A phenylalanine in a surface loop marks the site on this target, a hotdog fold thioesterase from Streptosporangiales. Its partner here is a 94-residue helical minibinder.

Target sequence: MTTRTIPLGDGPGPFDRLIGLRLTRADADRVEAELPVTEKVLQAHGIVHGGIYCAMIEVTCSVGAAVRTGFEYQVVGISNRTAFHRATRSGTIRVVAKPVAEEDPRHLWQATITDDQDRLIASGEVQLMRLDPPPAP

Starting binder: SEAIRREIELHANFARALSRAIVAAEGDPELQEELVDARSEVLRSLKEFEKAYKTGGKKPEPLSSEQQTRIAPLLYAAAALGGEDVFYSRTRRQ

Computed backbone of the complex, before any changes:
Amino acid sequence: MTTRTIPLGDGPGPFDRLIGLRLTRADADRVEAELPVTEKVLQAHGIVHGGIYCAMIEVTCSVGAAVRTGFEYQVVGISNRTAFHRATRSGTIRVVAKPVAEEDPRHLWQATITDDQDRLIASGEVQLMRLDPPPAP
Amino acid sequence: SEAIRREIELHANFARALSRAIVAAEGDPELQEELVDARSEVLRSLKEFEKAYKTGGKKPEPLSSEQQTRIAPLLYAAAALGGEDVFYSRTRRQ
Repeated sequence: MTTRTIPLGDGPGPFDRLIGLRLTRADADRVEAELPVTEKVLQAHGIVHGGIYCAMIEVTCSVGAAVRTGFEYQVVGISNRTAFHRATRSGTIRVVAKPVAEEDPRHLWQATITDDQDRLIASGEVQLMRLDPPPAP
Repeated sequence: SEAIRREIELHANFARALSRAIVAAEGDPELQEELVDARSEVLRSLKEFEKAYKTGGKKPEPLSSEQQTRIAPLLYAAAALGGEDVFYSRTRRQ
């Protein structure tokens, strides 16, 4: 019997997969992902679009919060504050997301994006809300 | 201990999510096999935490980062086949 390696290259949703995001770690205390810089993520002047950094931070923080609930509760983002520190135009960018605070139903996560030389590209915080299941009809 | 109780709850939640994903992956036996294997690992770990809790024993080693890391991609893959039922218990809505 062959043990299958986890396909850690697939992003969680269609948009994440469209931009080329690949999850490389996803546990309750840390989420990591990478994104190859290709033409499809560039803005008009040839650097990575700032919205890509927002998306990377949003999805990795959301995955982390979902893992912390054991995928038992829906978790939705309610705010994303992303700061842009350095332009980048090639290579691979990597995001690391970590929990900051958890006071149910609120979860606060922070994330940083670095390049191949470990330079800070972007950073941000995402507030997420754990949703209670709706009452039975 | 609170730490052991929290691990029991988390493991139980993972096991339920994986069970929903196995159903959602109908038609993809290879994905189902991976989901079943992941659930078996979670259930084995859960039994160790339950034993430690009952006996007042030492906290077992939690699921490794590698074991936890495989759960999310498998669940997202199953959700792509079967929809949102993989994420979040529908039984809580009943």

All structures and binding effects below are computed, not measured. Each variant mutates the parent, meaning the best binder so far.

Problem: What does F14L do in the binder's first helix?

Solution: Computed binding goes down sharply. F14 rests against target V67, G70 and that loop phenylalanine, F71. Leucine may fit this patch poorly, but the variant has no reliable pose to confirm it.

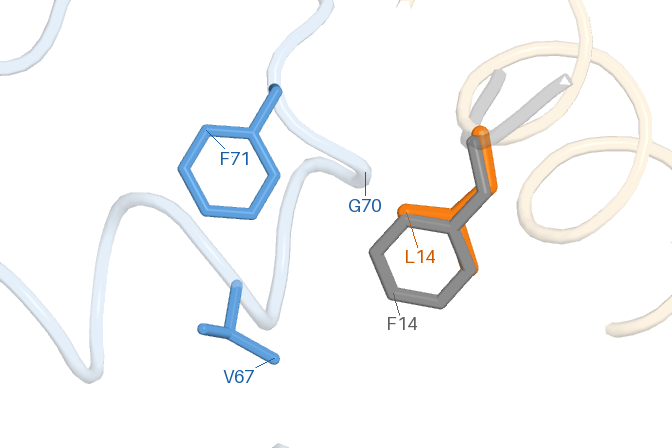
F14L beside target V67, G70 and F71, with the old side chain gray, the new one orange and the target blue. Here and below, any dashes link polar atoms that lie close in one sampled model; only those that persist from model to model count as bonds in the text.

Problem: How does Y76L fare in helix 3?

Solution: It is predicted to be harmful. Leucine still touches target P12, V63 and F71, though binder F14 loses target V67. The broader tyrosine probably fills this hydrophobic surface better.

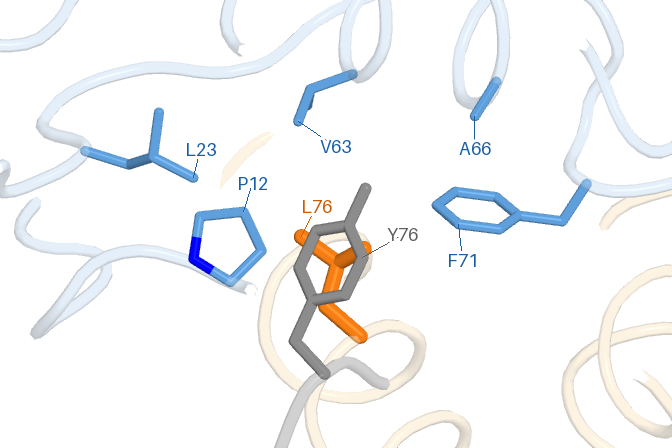
Y76L with target P12, V63 and F71.

Problem: What about R93L, in the binder's tail?

Solution: Computed binding goes down. Arginine has no steady partner, whereas leucine reaches target I78 and binder Y76 gains target L23. The pose also shifts, which may cost more than the new packing returns.

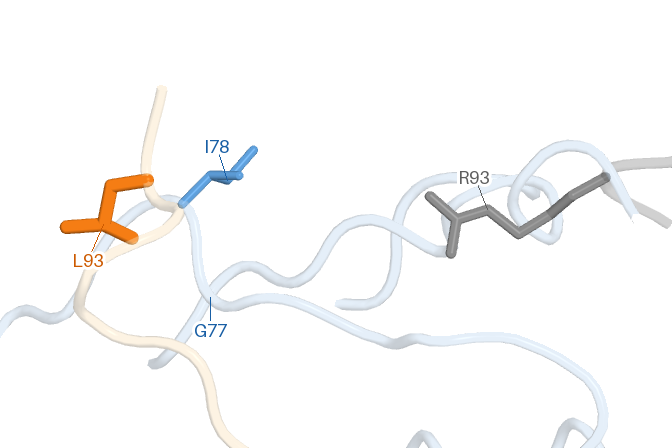
R93L near target G77 and I78, with the old binder laid onto the new pose.

Problem: What follows from R20K in helix 1?

Solution: The mutation is predicted to be helpful, and this variant becomes the parent. Arginine hydrogen-bonds to the backbone of target F71, while lysine makes no lasting contact. The benefit may be indirect, since binder Y88 now meets target F71, and binder R90 meets target E72 and Y73.

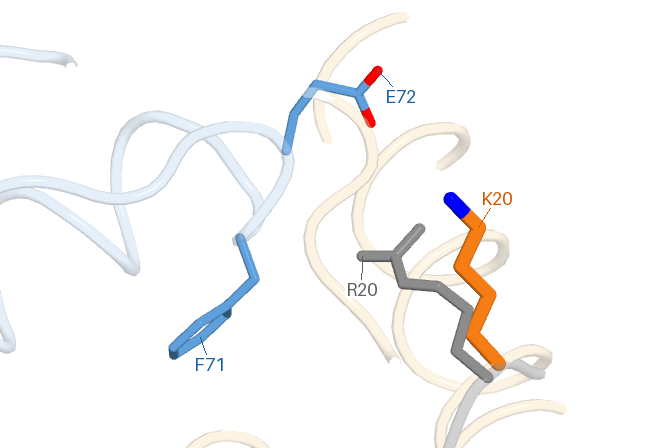
R20K with target F71 and E72.

Problem: How does helix 1 respond to A17Q?

Solution: Computed binding drops steeply. Alanine only grazes target G70 and F71. The variant cannot be placed with confidence, perhaps because glutamine needs more room than this loop leaves.

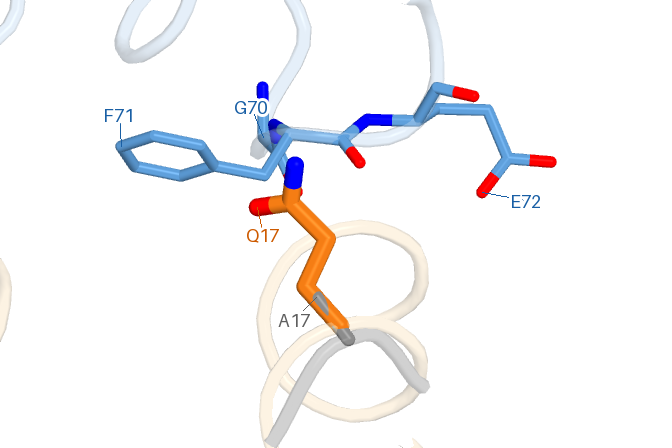
A17Q laid onto the earlier pose, near target G70, F71 and E72.

Problem: What does I71V do in helix 3?

Solution: It is predicted to be very harmful. The binder's isoleucine lies against target F71, and with valine no dependable pose emerges. Even one carbon less may loosen the packing around that ring.

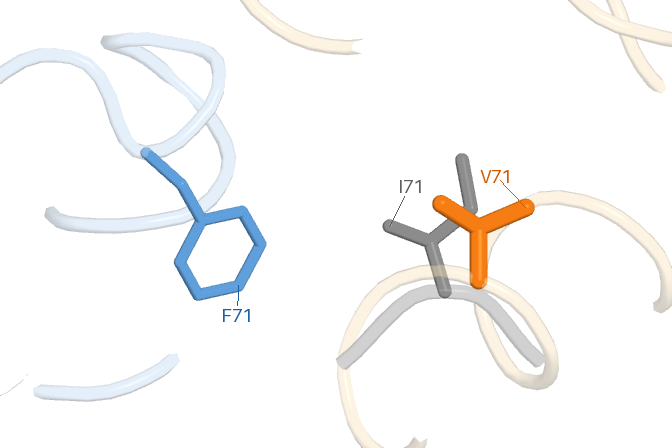
I71V laid onto the earlier pose, beside target F71.

Problem: And A77S, further along that helix?

Solution: Computed binding falls a long way. Alanine brushes target I6, while the serine variant has no convincing placement. A hydroxyl may be unwelcome beside a hydrophobic side chain, though so light a contact hardly explains the loss.

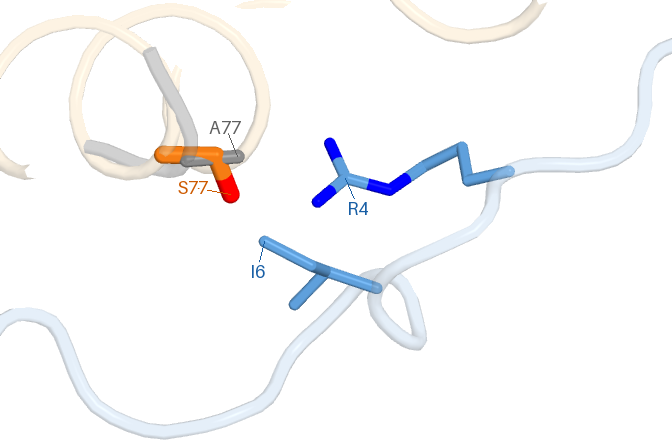
A77S laid onto the earlier pose, near target R4 and I6.

Problem: What happens with R16H in helix 1?

Solution: This mutation is predicted to be strongly harmful. Arginine forms a salt bridge with target E72, and the variant's pose is uncertain. Histidine, shorter and mostly neutral, probably cannot replace that pairing.

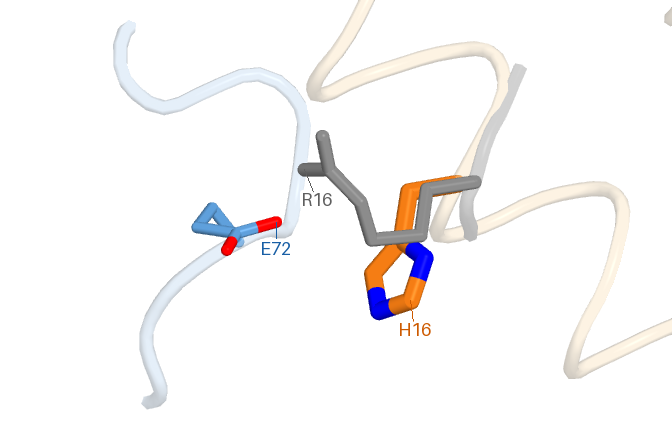
R16H laid onto the earlier pose, beside target E72.

Problem: How does P73K play out in helix 3?

Solution: Computed binding goes up greatly, making this the parent, with K20 retained. Proline only skims target L8 and G9, whereas lysine settles against both. Binder T69 adds a backbone hydrogen bond to target A26, and binder Y76 reaches target L23. In exchange, binder F14 loses target V67, and binder R90 leaves target E72 and Y73.

Proline tends to distort helices, so removing it may seat helix 3 better while lysine's long carbon chain supplies packing. This variant cannot separate the two effects.

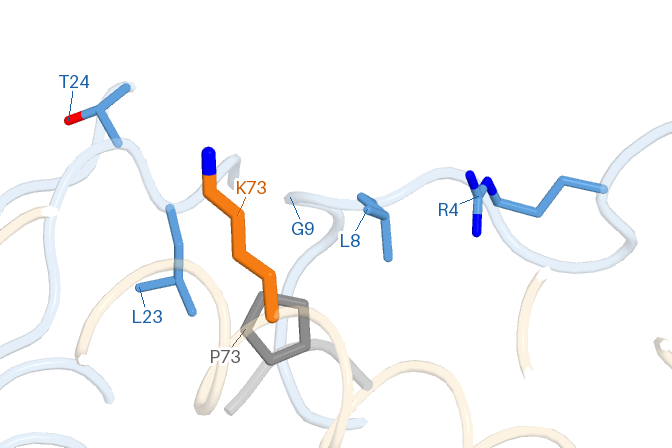
P73K with target L8, G9 and L23.

Problem: Does Y88F, in the tail, change anything?

Solution: It is predicted to be harmless, and the parent stays. Either ring contacts target F71, Y73 and Q74, suggesting that the hydroxyl is dispensable. Binder K73 loses target L8 without evident cost.

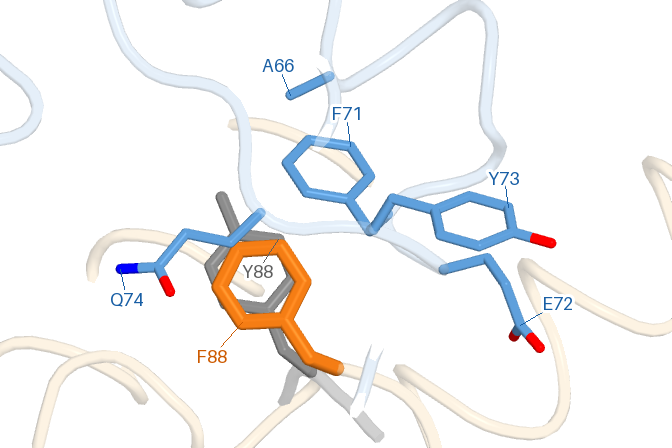
Y88F with target F71, Y73 and Q74.

Problem: What about S89Q next door?

Solution: Computed binding holds about level. Serine hydrogen-bonds to target E72, including backbone to backbone, while glutamine simply leans on it. Those bonds may add little, or the packing may compensate.

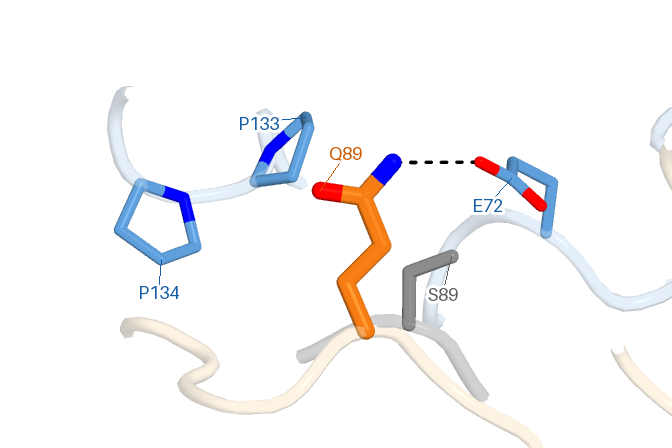
S89Q with target E72, P133 and P134.

Problem: What comes of N13Y in helix 1?

Solution: The prediction is essentially unchanged. Tyrosine gives up asparagine's hydrogen bond to the backbone of target T69, keeps target G70 and E72, and adds Y73. It looks like an even trade of polar bonding for ring packing.

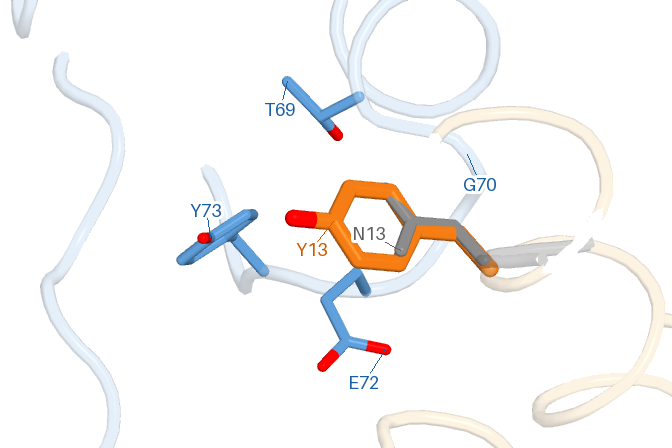
N13Y with target T69, G70, E72 and Y73.

Problem: How does helix 3 take T69M?

Solution: Computed binding goes down. Both residues touch target R25 and pair backbones with target A26, but methionine lacks the hydroxyl that also bonds to A26. It adds target T24, and binder K73 bonds to the backbone of target L23, yet binder Y76 and A77 lose target L23 and I6, respectively. The small polar side chain seems to suit this strand better.

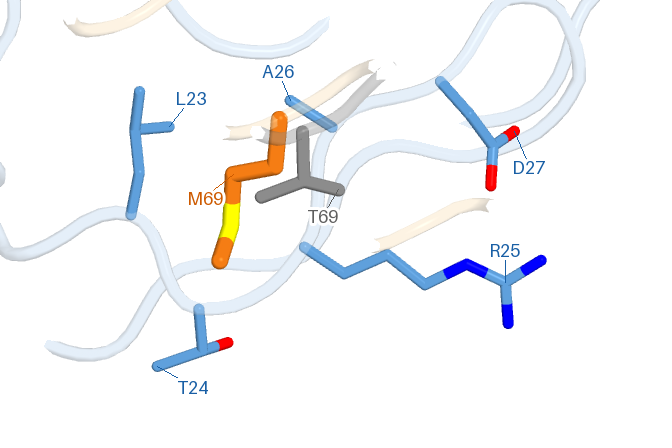
T69M with target T24, R25 and A26.

Problem: What does E30Q do in helix 2?

Solution: It is predicted to be harmless. Glutamate's salt bridge to target R4 disappears, and glutamine finds no steady partner. Binder E34 also pairs with R4, which may cushion the loss.

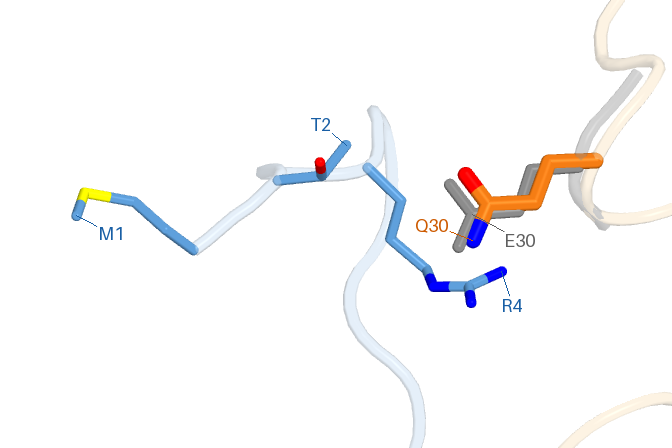
E30Q with target M1, T2 and R4.

Problem: And E34L, one turn along?

Solution: Computed binding barely moves. Leucine abandons this position's salt bridge to target R4 and makes no stable contact. With binder E30 still present, one acid may be enough.

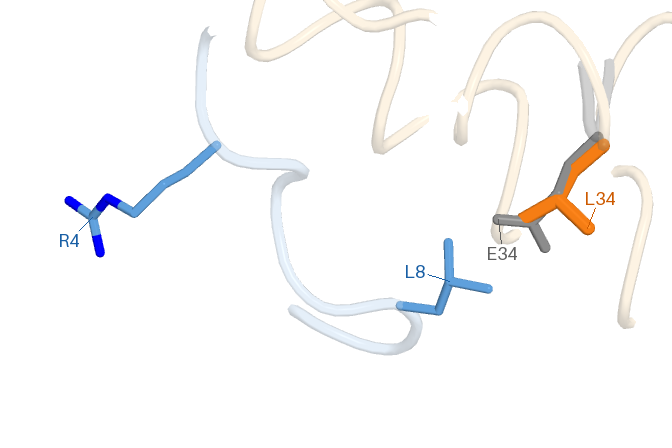
E34L with target R4 and L8.

Problem: What does the charge reversal R92E do in the tail?

Solution: It is predicted to be neutral. Arginine lies against target Q74, while glutamate holds on to nothing, so this contact appears peripheral.

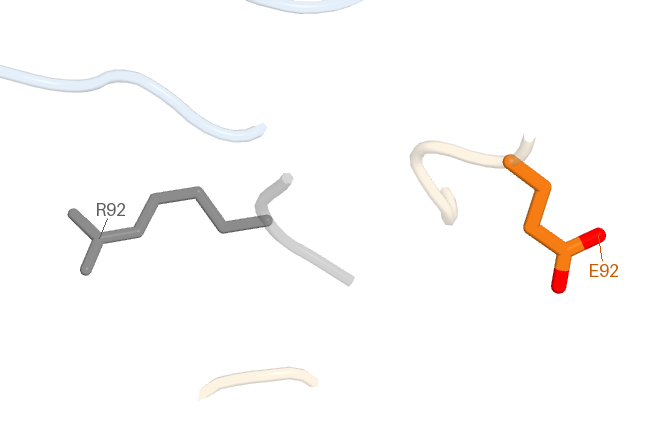
R92E, with the old binder laid onto the new pose and no target residue close enough to draw.

Problem: How does F14I fare in helix 1?

Solution: The mutation is predicted to be harmless, but is not kept. Isoleucine retains target G70 and loses F71, which binder A72 also releases. A ring is thus not essential here in this parent. The contrast with F14L could reflect side-chain shape or the intervening mutations, and the contacts do not settle which.

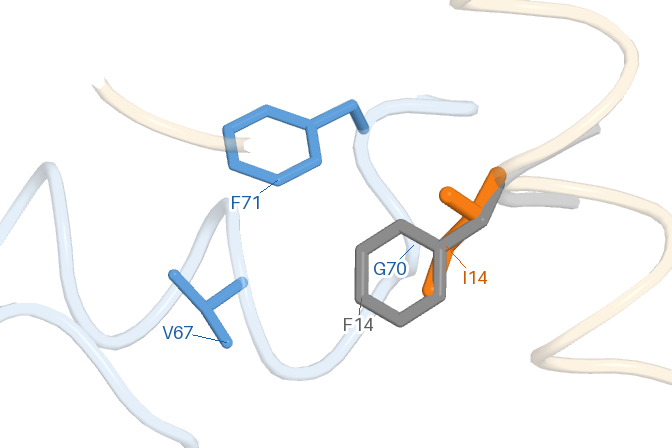
F14I with target V67, G70 and F71.

The best design carries R20K and P73K, with predicted binding far above the start and a confidently modelled interface.

Final binder: SEAIRREIELHANFARALSKAIVAAEGDPELQEELVDARSEVLRSLKEFEKAYKTGGKKPEPLSSEQQTRIAKLLYAAAALGGEDVFYSRTRRQ

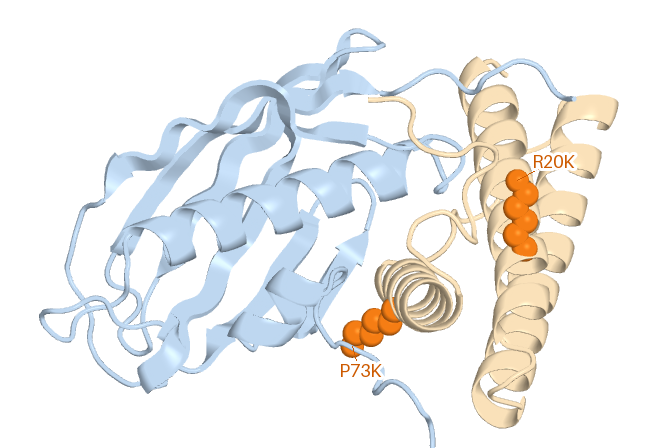
The final complex, with the target pale blue, the binder pale orange and the mutated side chains as orange spheres.

The predictions favor a binder that surrounds target F71 with hydrophobic side chains, here including F14, L75, Y76, F87 and Y88. They prefer isoleucine to valine at binder position 71 and tyrosine to leucine at 76, and accept either ring at 88. Lysine is favored over proline at 73 and over arginine at 20. The polar contacts to preserve are binder R16 with target E72, and binder T69 with the backbone of target A26.

They disfavor glutamine for the binder's small A17, serine for A77, and leucine at 14 or 93, at least in the parents tested. Binder positions 13, 30, 34, 89 and 92 look more forgiving, each tolerating the single substitution tried.